Biochemist: The target is the Hpt domain protein from Oleidesulfovibrio alaskensis: MSCIDYPRLRNKFGNEDTVRKILTIFMSDFDERLLRMSTMYSRDSRTELYRSAHALKGVAGTIYATGLQHCAASLEQAAMTQGAAESLLQKAWENLETEARCLRHEVSLFLS

The starting minibinder is: SRRARRLIRRARRVVRRAFRTGRRDNAFDEIREEFAKDEGDPEAAFLLRFFPFRFTSKDDLLDFLDFLERILDSIFS

Predicted structure:
């Protein structure tokens, strides 16, 4: 199961070179965002974290990164729920990290 | 490109105005309308393909515009 719906992405943007340029820039932007979110998570800054997860969910949706979109949605929900157990937030964060590693690997193979 | 930078600069002004005047809920729709004024422009048409998601944070929306600018520069330069 791929991290990105490439048929939908190709259909939306029309050619392979455009898709490759979008994914190159998205991955660089995503790596930077993940670092900022890691800081928010380590500081237990739940308001900042759920806002950043919401933004990530939106951007992931525009490129049909459906796995990442799902992880971002789960993290947003966990971070905005008052009284949510730390284990729920930790699991959502770990799932995002796992998806990020898979996505980075998959996109690297696609761009090679 | 100079055109991509001009389009994104206009969009940043819309974002800042919307948050200054308390109209943040409509900020993304206002950006869409701003780009639609030049819908014959290939760069504006391209930006509209990232519609219809919403952001509620000013900084997240400005960051998204920076992301779009980098994409435009890559594709239309």
């Amino acid at each position: 199961m791929s991290c990105i719906d490439y048929p939908r992405l190709r259909n939306k943007f029309g050619n392979e070179d455009t898709v490759r340029k979008i994914l190159t820039i998205f991955m660089s932007d995503f790596d930077e965002r993940l670092l900022r979110m890691s800081t928010m998570y380590s500081r237990d800054s739940r308001t900042e974290l759920y806002r950043s997860a919401h933004a990530l969910k939106g951007v992931a949706g525009t490129i049909y990164a459906t796995g990442l979109q799902h992880c971002a949605a789960s993290l947003e929900q966990a971070a905005m729920t008052q009284g949510a157990a730390e284990s729920l937030l930790q699991k959502a964060w770990e799932n995002l990290e796992t998806e990020a590693r898979c996505l980075r690997h998959e996109v690297s193979l696609f761009l090679s | 490109s100079r055109r991509a930078r001009r389009l994104i600069r206009r969009a940043r002004r819309v974002v800042r105005r919307a948050f200054r005047t308390g109209r943040r809920d409509n900020a993304f729709d206002e950006i869409r309308e701003e780009f639609a004024k030049d819908e014959g422009d290939p760069e504006a048409a391209f930006l509209l393909r990232f519609f219809p998601f919403r952001f509620t944070s000013k900084d997240d929306l400005l960051d998204f515009l920076d992301f779009l600018e980098r994409i435009l520069d890559s594709i239309f330069s």

Structural biologist: Every structure and binding outcome here is a prediction from modeling, not a measurement.

Biochemist: What does F50→H do in the binder's third helix?

Structural biologist: It ranks far worse than the starting design, which remains our reference. F50 rests against the target's F13 and T62, whereas the histidine variant has no reliable placement. A smaller, more polar ring probably suits that largely nonpolar patch poorly.

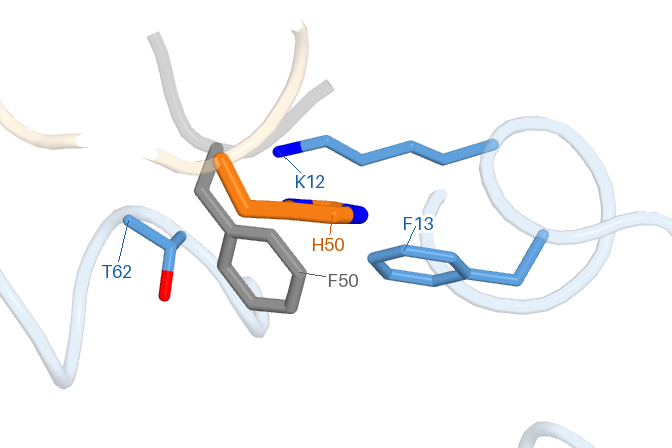
F50→H overlaid on the earlier pose near target K12, F13 and T62, with the old side chain gray, the new one orange and target residues blue. In every panel, a dashed line is a polar contact in that particular model; the description keeps to bonds found in a majority of the models.

Biochemist: How about R54→H/D60→W/I71→W?

Structural biologist: Predicted binding is sharply reduced, and the pose becomes uncertain. In the reference, loop residue R54 makes a backbone hydrogen bond to target H54. On the fourth helix, D60 meets target A55, and I71 meets target I22 and I25. The tryptophans may be too bulky, but no single mutation can be blamed.

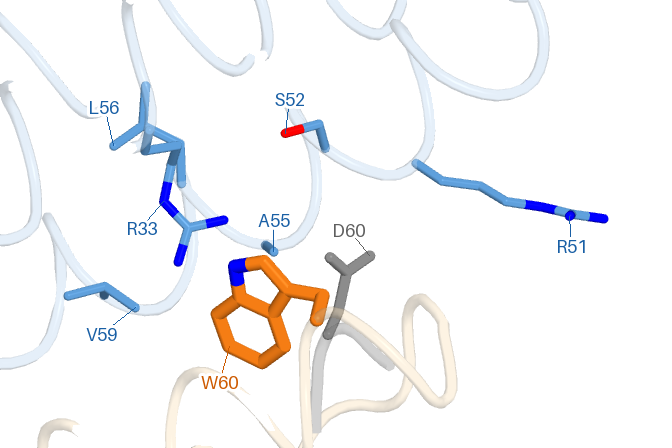
D60→W overlaid on the earlier pose near target R51, S52, A55 and V59.

Biochemist: And F67→L/I71→L/I75→D, all on the fourth helix?

Structural biologist: That is a large predicted loss, with no dependable pose. F67 normally spans target I25, F26, D29 and V59, I71 sits alongside it, and I75 touches target T18 and K21. Shrinking the ring, reshaping its neighbor or adding a charge could each disturb this hydrophobic face.

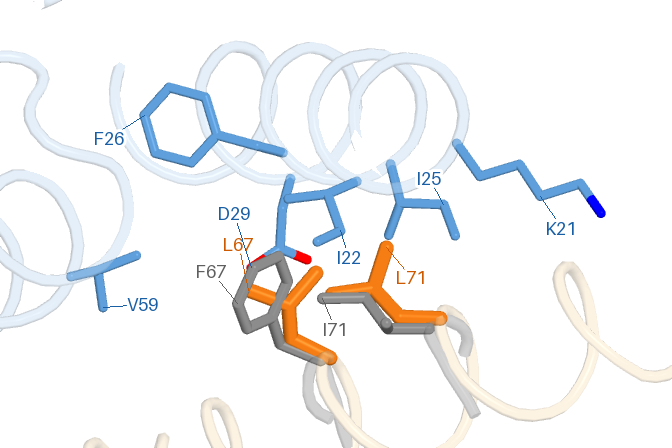
F67→L/I71→L overlaid on the earlier pose near target I22, I25, F26 and V59.

Biochemist: What happens with F53→V in the loop?

Structural biologist: It ranks better and becomes the reference. The phenylalanine lies against target G58, and valine keeps that contact while also reaching target T62. Glycine has no side chain, so a compact, branched residue may settle more closely against the target helix there.

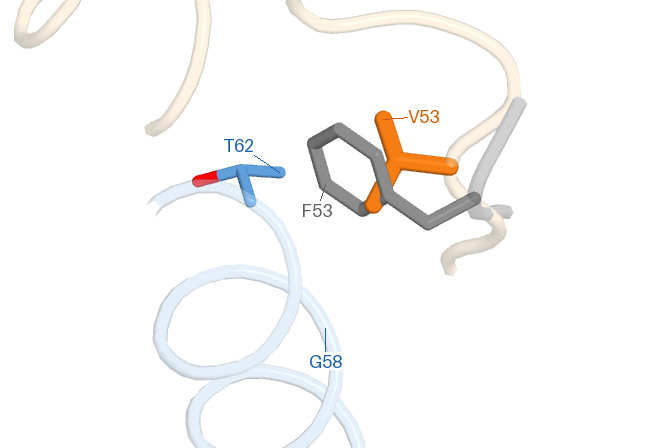
F53→V beside target G58 and T62.

Biochemist: What about F46→Y/F67→V?

Structural biologist: The predicted effect is strongly negative, and the binder has no trustworthy placement. F46, on the third helix, contacts target F13, T18 and I22, so tyrosine brings a hydroxyl to a mostly nonpolar spot. Valine is probably too short to cover the target surface under F67. Either could be responsible.

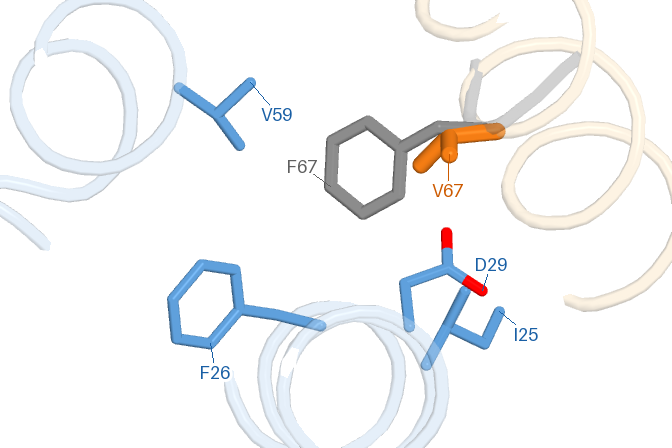
F67→V overlaid on the earlier pose near target I25, F26, D29 and V59.

Biochemist: How does R49→F/R70→M fare?

Structural biologist: It is computed to be highly unfavorable, with no settled pose. R49, on the third helix, hydrogen-bonds with target K12 and leans on target F13. R70, on the fourth, forms a salt bridge with target D29. Neither replacement side chain can supply arginine's charge or hydrogen bonds, which may explain the result.

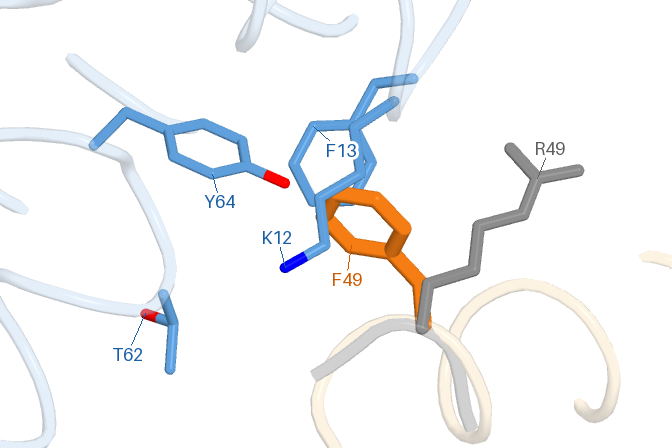
R49→F overlaid on the earlier pose near target K12, F13, T62 and Y64.

Biochemist: And F50→L by itself?

Structural biologist: It ranks far worse. Leucine still touches target F13 and T62, just as phenylalanine does, so the contacts don't explain it. Taken with histidine, this suggests that the position needs both nonpolar character and the size and shape of a phenyl ring.

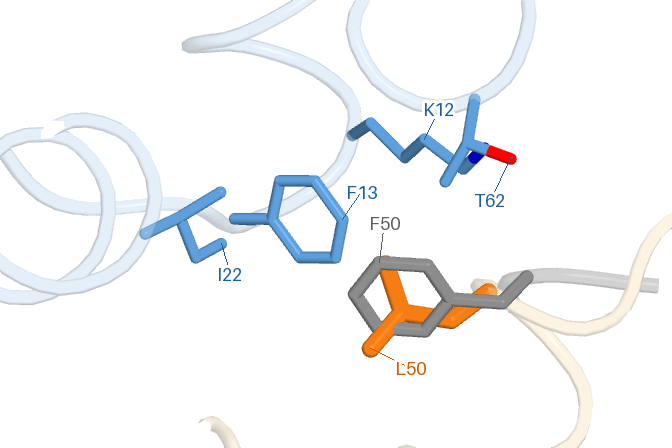
F50→L near target K12, F13, I22 and T62.

Biochemist: What comes of V14→I/T56→R?

Structural biologist: Predicted binding is improved, and both mutations are carried forward. Position 14, in the first helix, has no persistent target contact either way. In the loop, T56 simply rests on target H54, while arginine adds a hydrogen bond to it and a salt bridge to target E76. Elsewhere, binder R49 gains packing against target K12, and binder F50 loses its contact with target T62. The arginine is a plausible contributor, though its effect isn't isolated.

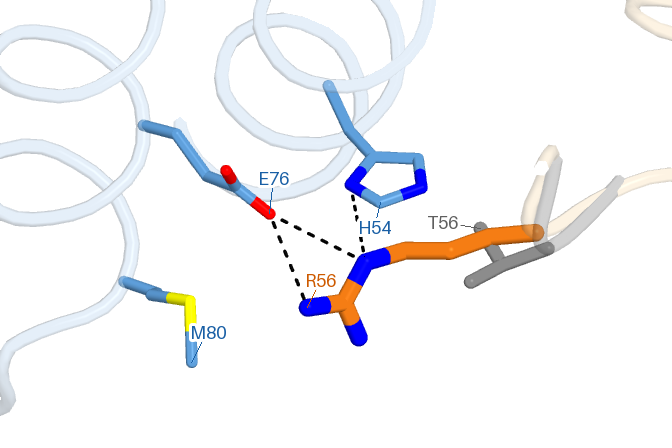
T56→R beside target H54, E76 and M80.

Biochemist: What does D60→R/R70→Q give?

Structural biologist: A large predicted loss, and the pose is unreliable. Glutamine cannot keep R70's salt bridge to target D29, while position 60 swaps a short acid for a long basic side chain against target A55. Lost charge pairing or crowding could account for it.

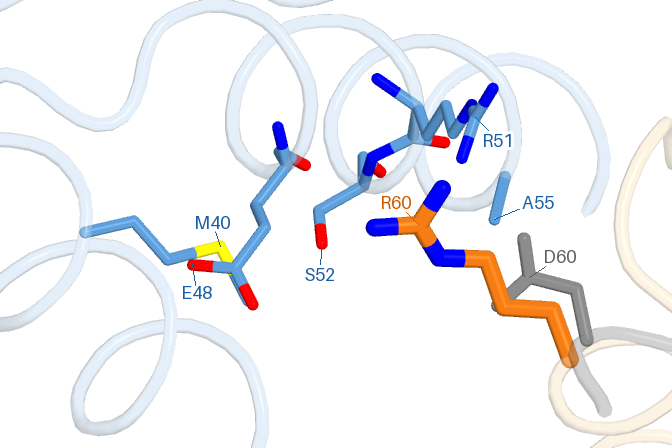
D60→R overlaid on the earlier pose near target E48, R51, S52 and A55.

Biochemist: How about R3→A/F46→L/I75→V?

Structural biologist: This candidate ranks better and takes over as the reference. Position 3, in the first helix, makes no lasting target contact before or after. L46 keeps target F13 but gives up T18 and I22, V75 retains target T18 and K21, and binder S74 now packs against target I25. Smaller side chains may let the helices seat more comfortably, but the credit belongs to the set.

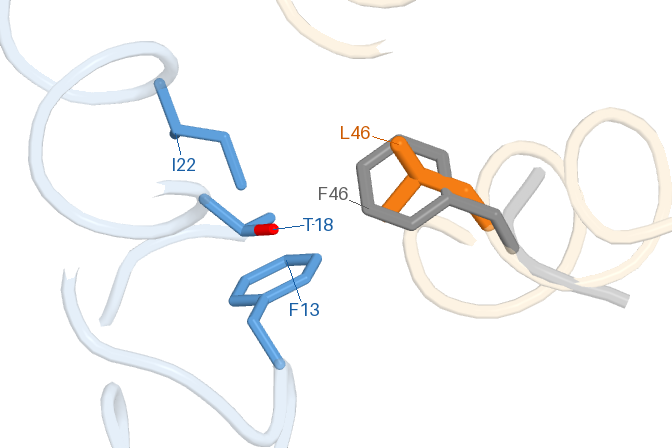
F46→L near target F13, T18 and I22.

Biochemist: And F50→R/R56→Y?

Structural biologist: Predicted binding is greatly reduced, with no convincing pose. In the current reference, F50 nestles among target F13, I22 and T62, a likely poor home for a charge. Tyrosine also gives up the salt bridge from R56 to target E76, so the causes are entangled.

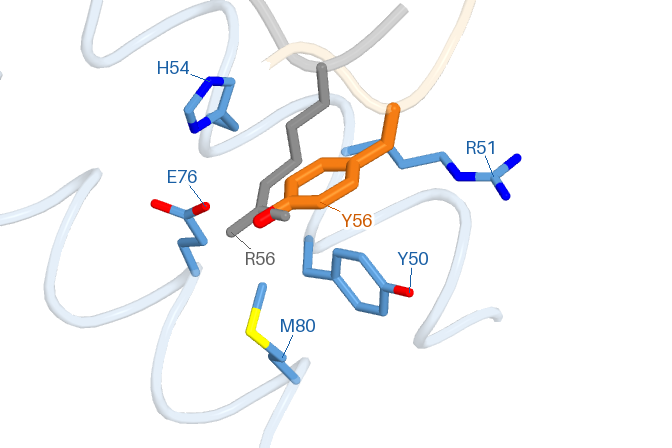
R56→Y near target Y50, R51, H54 and E76.

Biochemist: What happens with F50→W/F67→R?

Structural biologist: The predicted effect is severely negative, and the binder's placement is uncertain. Tryptophan may overfill the space by target F13, I22 and T62. Arginine at 67 could in principle pair with target D29, but it replaces a ring lying on hydrophobic target I25, F26 and V59.

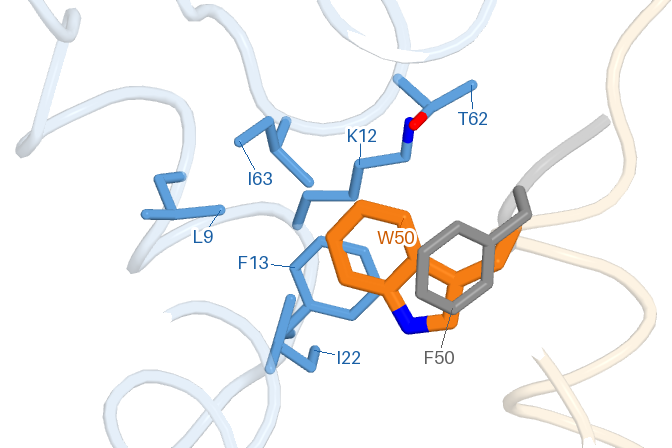
F50→W overlaid on the earlier pose near target F13, I22, T62 and I63.

Biochemist: What about F50→Y/R56→Y?

Structural biologist: It ranks far worse. Binder Y50 keeps target F13 and T62 but loses I22. Binder Y56 packs against target Y50, R51 and H54, and its link to target E76 is now a hydrogen bond instead of a salt bridge. Given the earlier single mutations, I suspect position 50, though this pair cannot establish that.

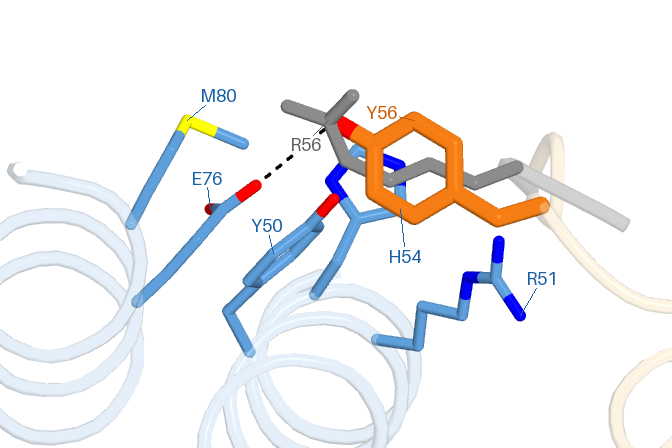
R56→Y beside target Y50, R51, H54 and E76.

Biochemist: How does I8→V/D41→L/P52→T do?

Structural biologist: It is computed to be very unfavorable and yields no reliable pose. I8 in the first helix and the loop residues D41 and P52 all lack stable target contacts, so the interface offers no direct explanation. The binder's fold may be affected, perhaps through losing the proline that restrains its binding loop.

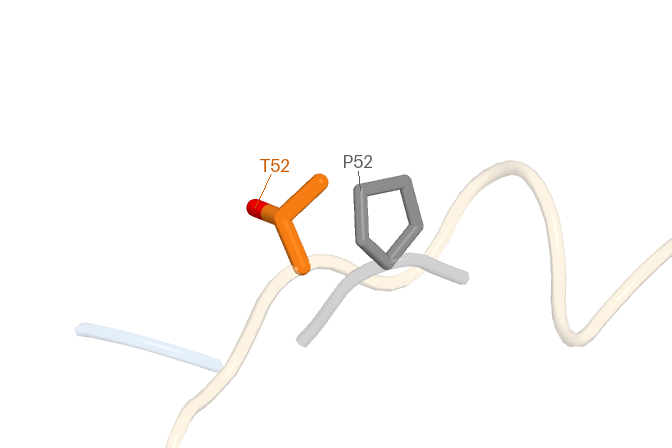
P52→T, with no target residue close enough to be drawn.

Biochemist: And R56→S alone?

Structural biologist: Predicted binding is essentially unchanged, so the reference keeps its arginine. Serine only grazes target R51 and H54, giving up the packing on target Y50 and the salt bridge to target E76. Binder R54 also loses its backbone hydrogen bond to target H54. Those interactions appear dispensable, which cautions against crediting the earlier predicted gain to the salt bridge.

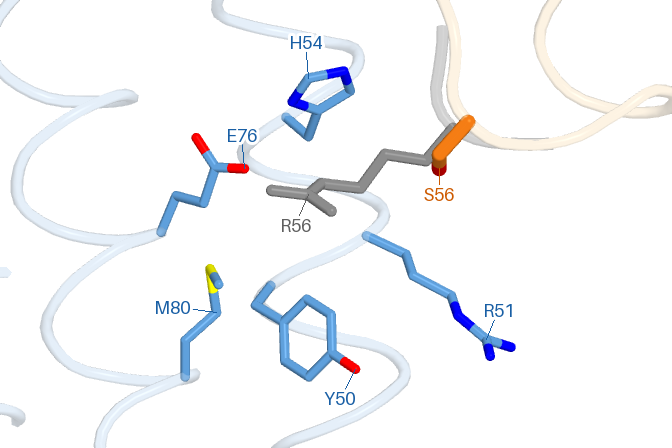
R56→S near target Y50, R51, H54 and E76.

Biochemist: What does F55→W/F67→V do?

Structural biologist: It brings a steep predicted loss and an uncertain pose. F55, in the loop, lies on target A55 and V59, where tryptophan may be too large. Valine again removes the F67 ring that covers target I25, F26, D29 and V59. Both candidates with F67→V rank far worse, but each carries another mutation.

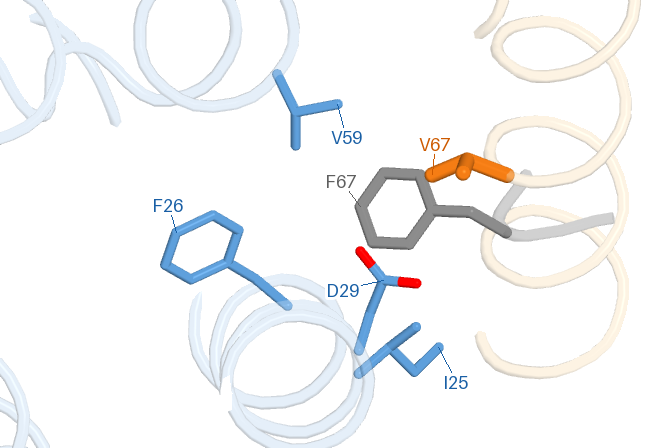
F67→V near target I25, F26, D29 and V59.

Biochemist: How about S57→K in the loop?

Structural biologist: It ranks about the same and isn't carried forward. Serine has no regular target contact, while lysine reaches target R51, and binder R54 loses its backbone hydrogen bond to target H54. A contact between positively charged side chains probably offers little.

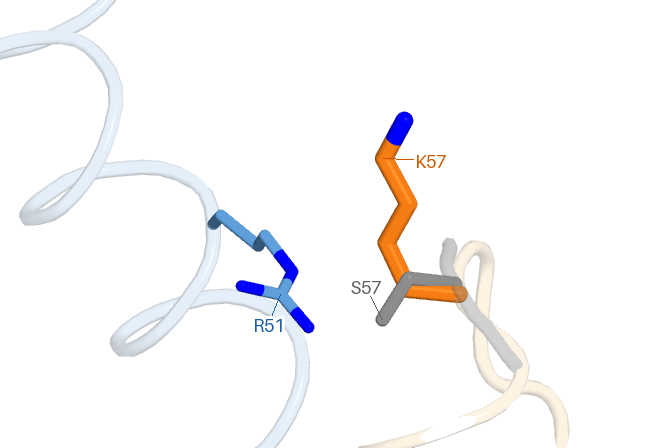
S57→K beside target R51.

Biochemist: Which design comes out best overall?

Structural biologist: The one carrying R3→A/V14→I/F46→L/F53→V/T56→R/I75→V. It ranks far better than the start, and its interface is modeled with confidence.

Its sequence is: SRAARRLIRRARRIVRRAFRTGRRDNAFDEIREEFAKDEGDPEAALLLRFFPVRFRSKDDLLDFLDFLERILDSVFS

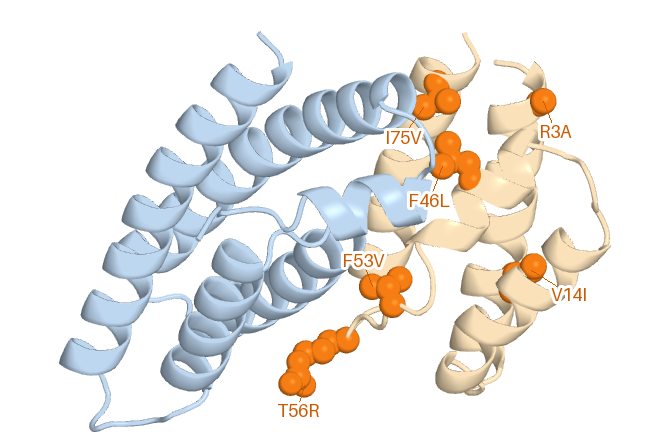
The whole final complex, with the target pale blue, the binder pale orange and the side chains that differ from the start as orange spheres.

Biochemist: So what does this target want from a binder?

Structural biologist: The predictions favor a closely fitted hydrophobic center. The clearest preferences are phenylalanine at binder position 50, against target F13, I22 and T62, and compact valine rather than phenylalanine at 53, over target G58 and T62. The best design also lays F55 and F64 on target V59, F67 across target I25, F26 and V59, and I71 on target I22 and I25. F67 looks important, though it is only ever mutated in combination. Modest aliphatic side chains work at 46 and 75.

Around that center, the predictions favor keeping binder R49 by target K12, R70 paired with target D29, and D60 against target A55, again on evidence from combined mutations. Binder S74 adds a backbone hydrogen bond to target K21. Loop positions 56 and 57 are more forgiving, accepting serine or a long basic residue.

They argue against replacing F50, putting charges or tryptophans into the hydrophobic face, and assuming that residues without target contacts are free to change.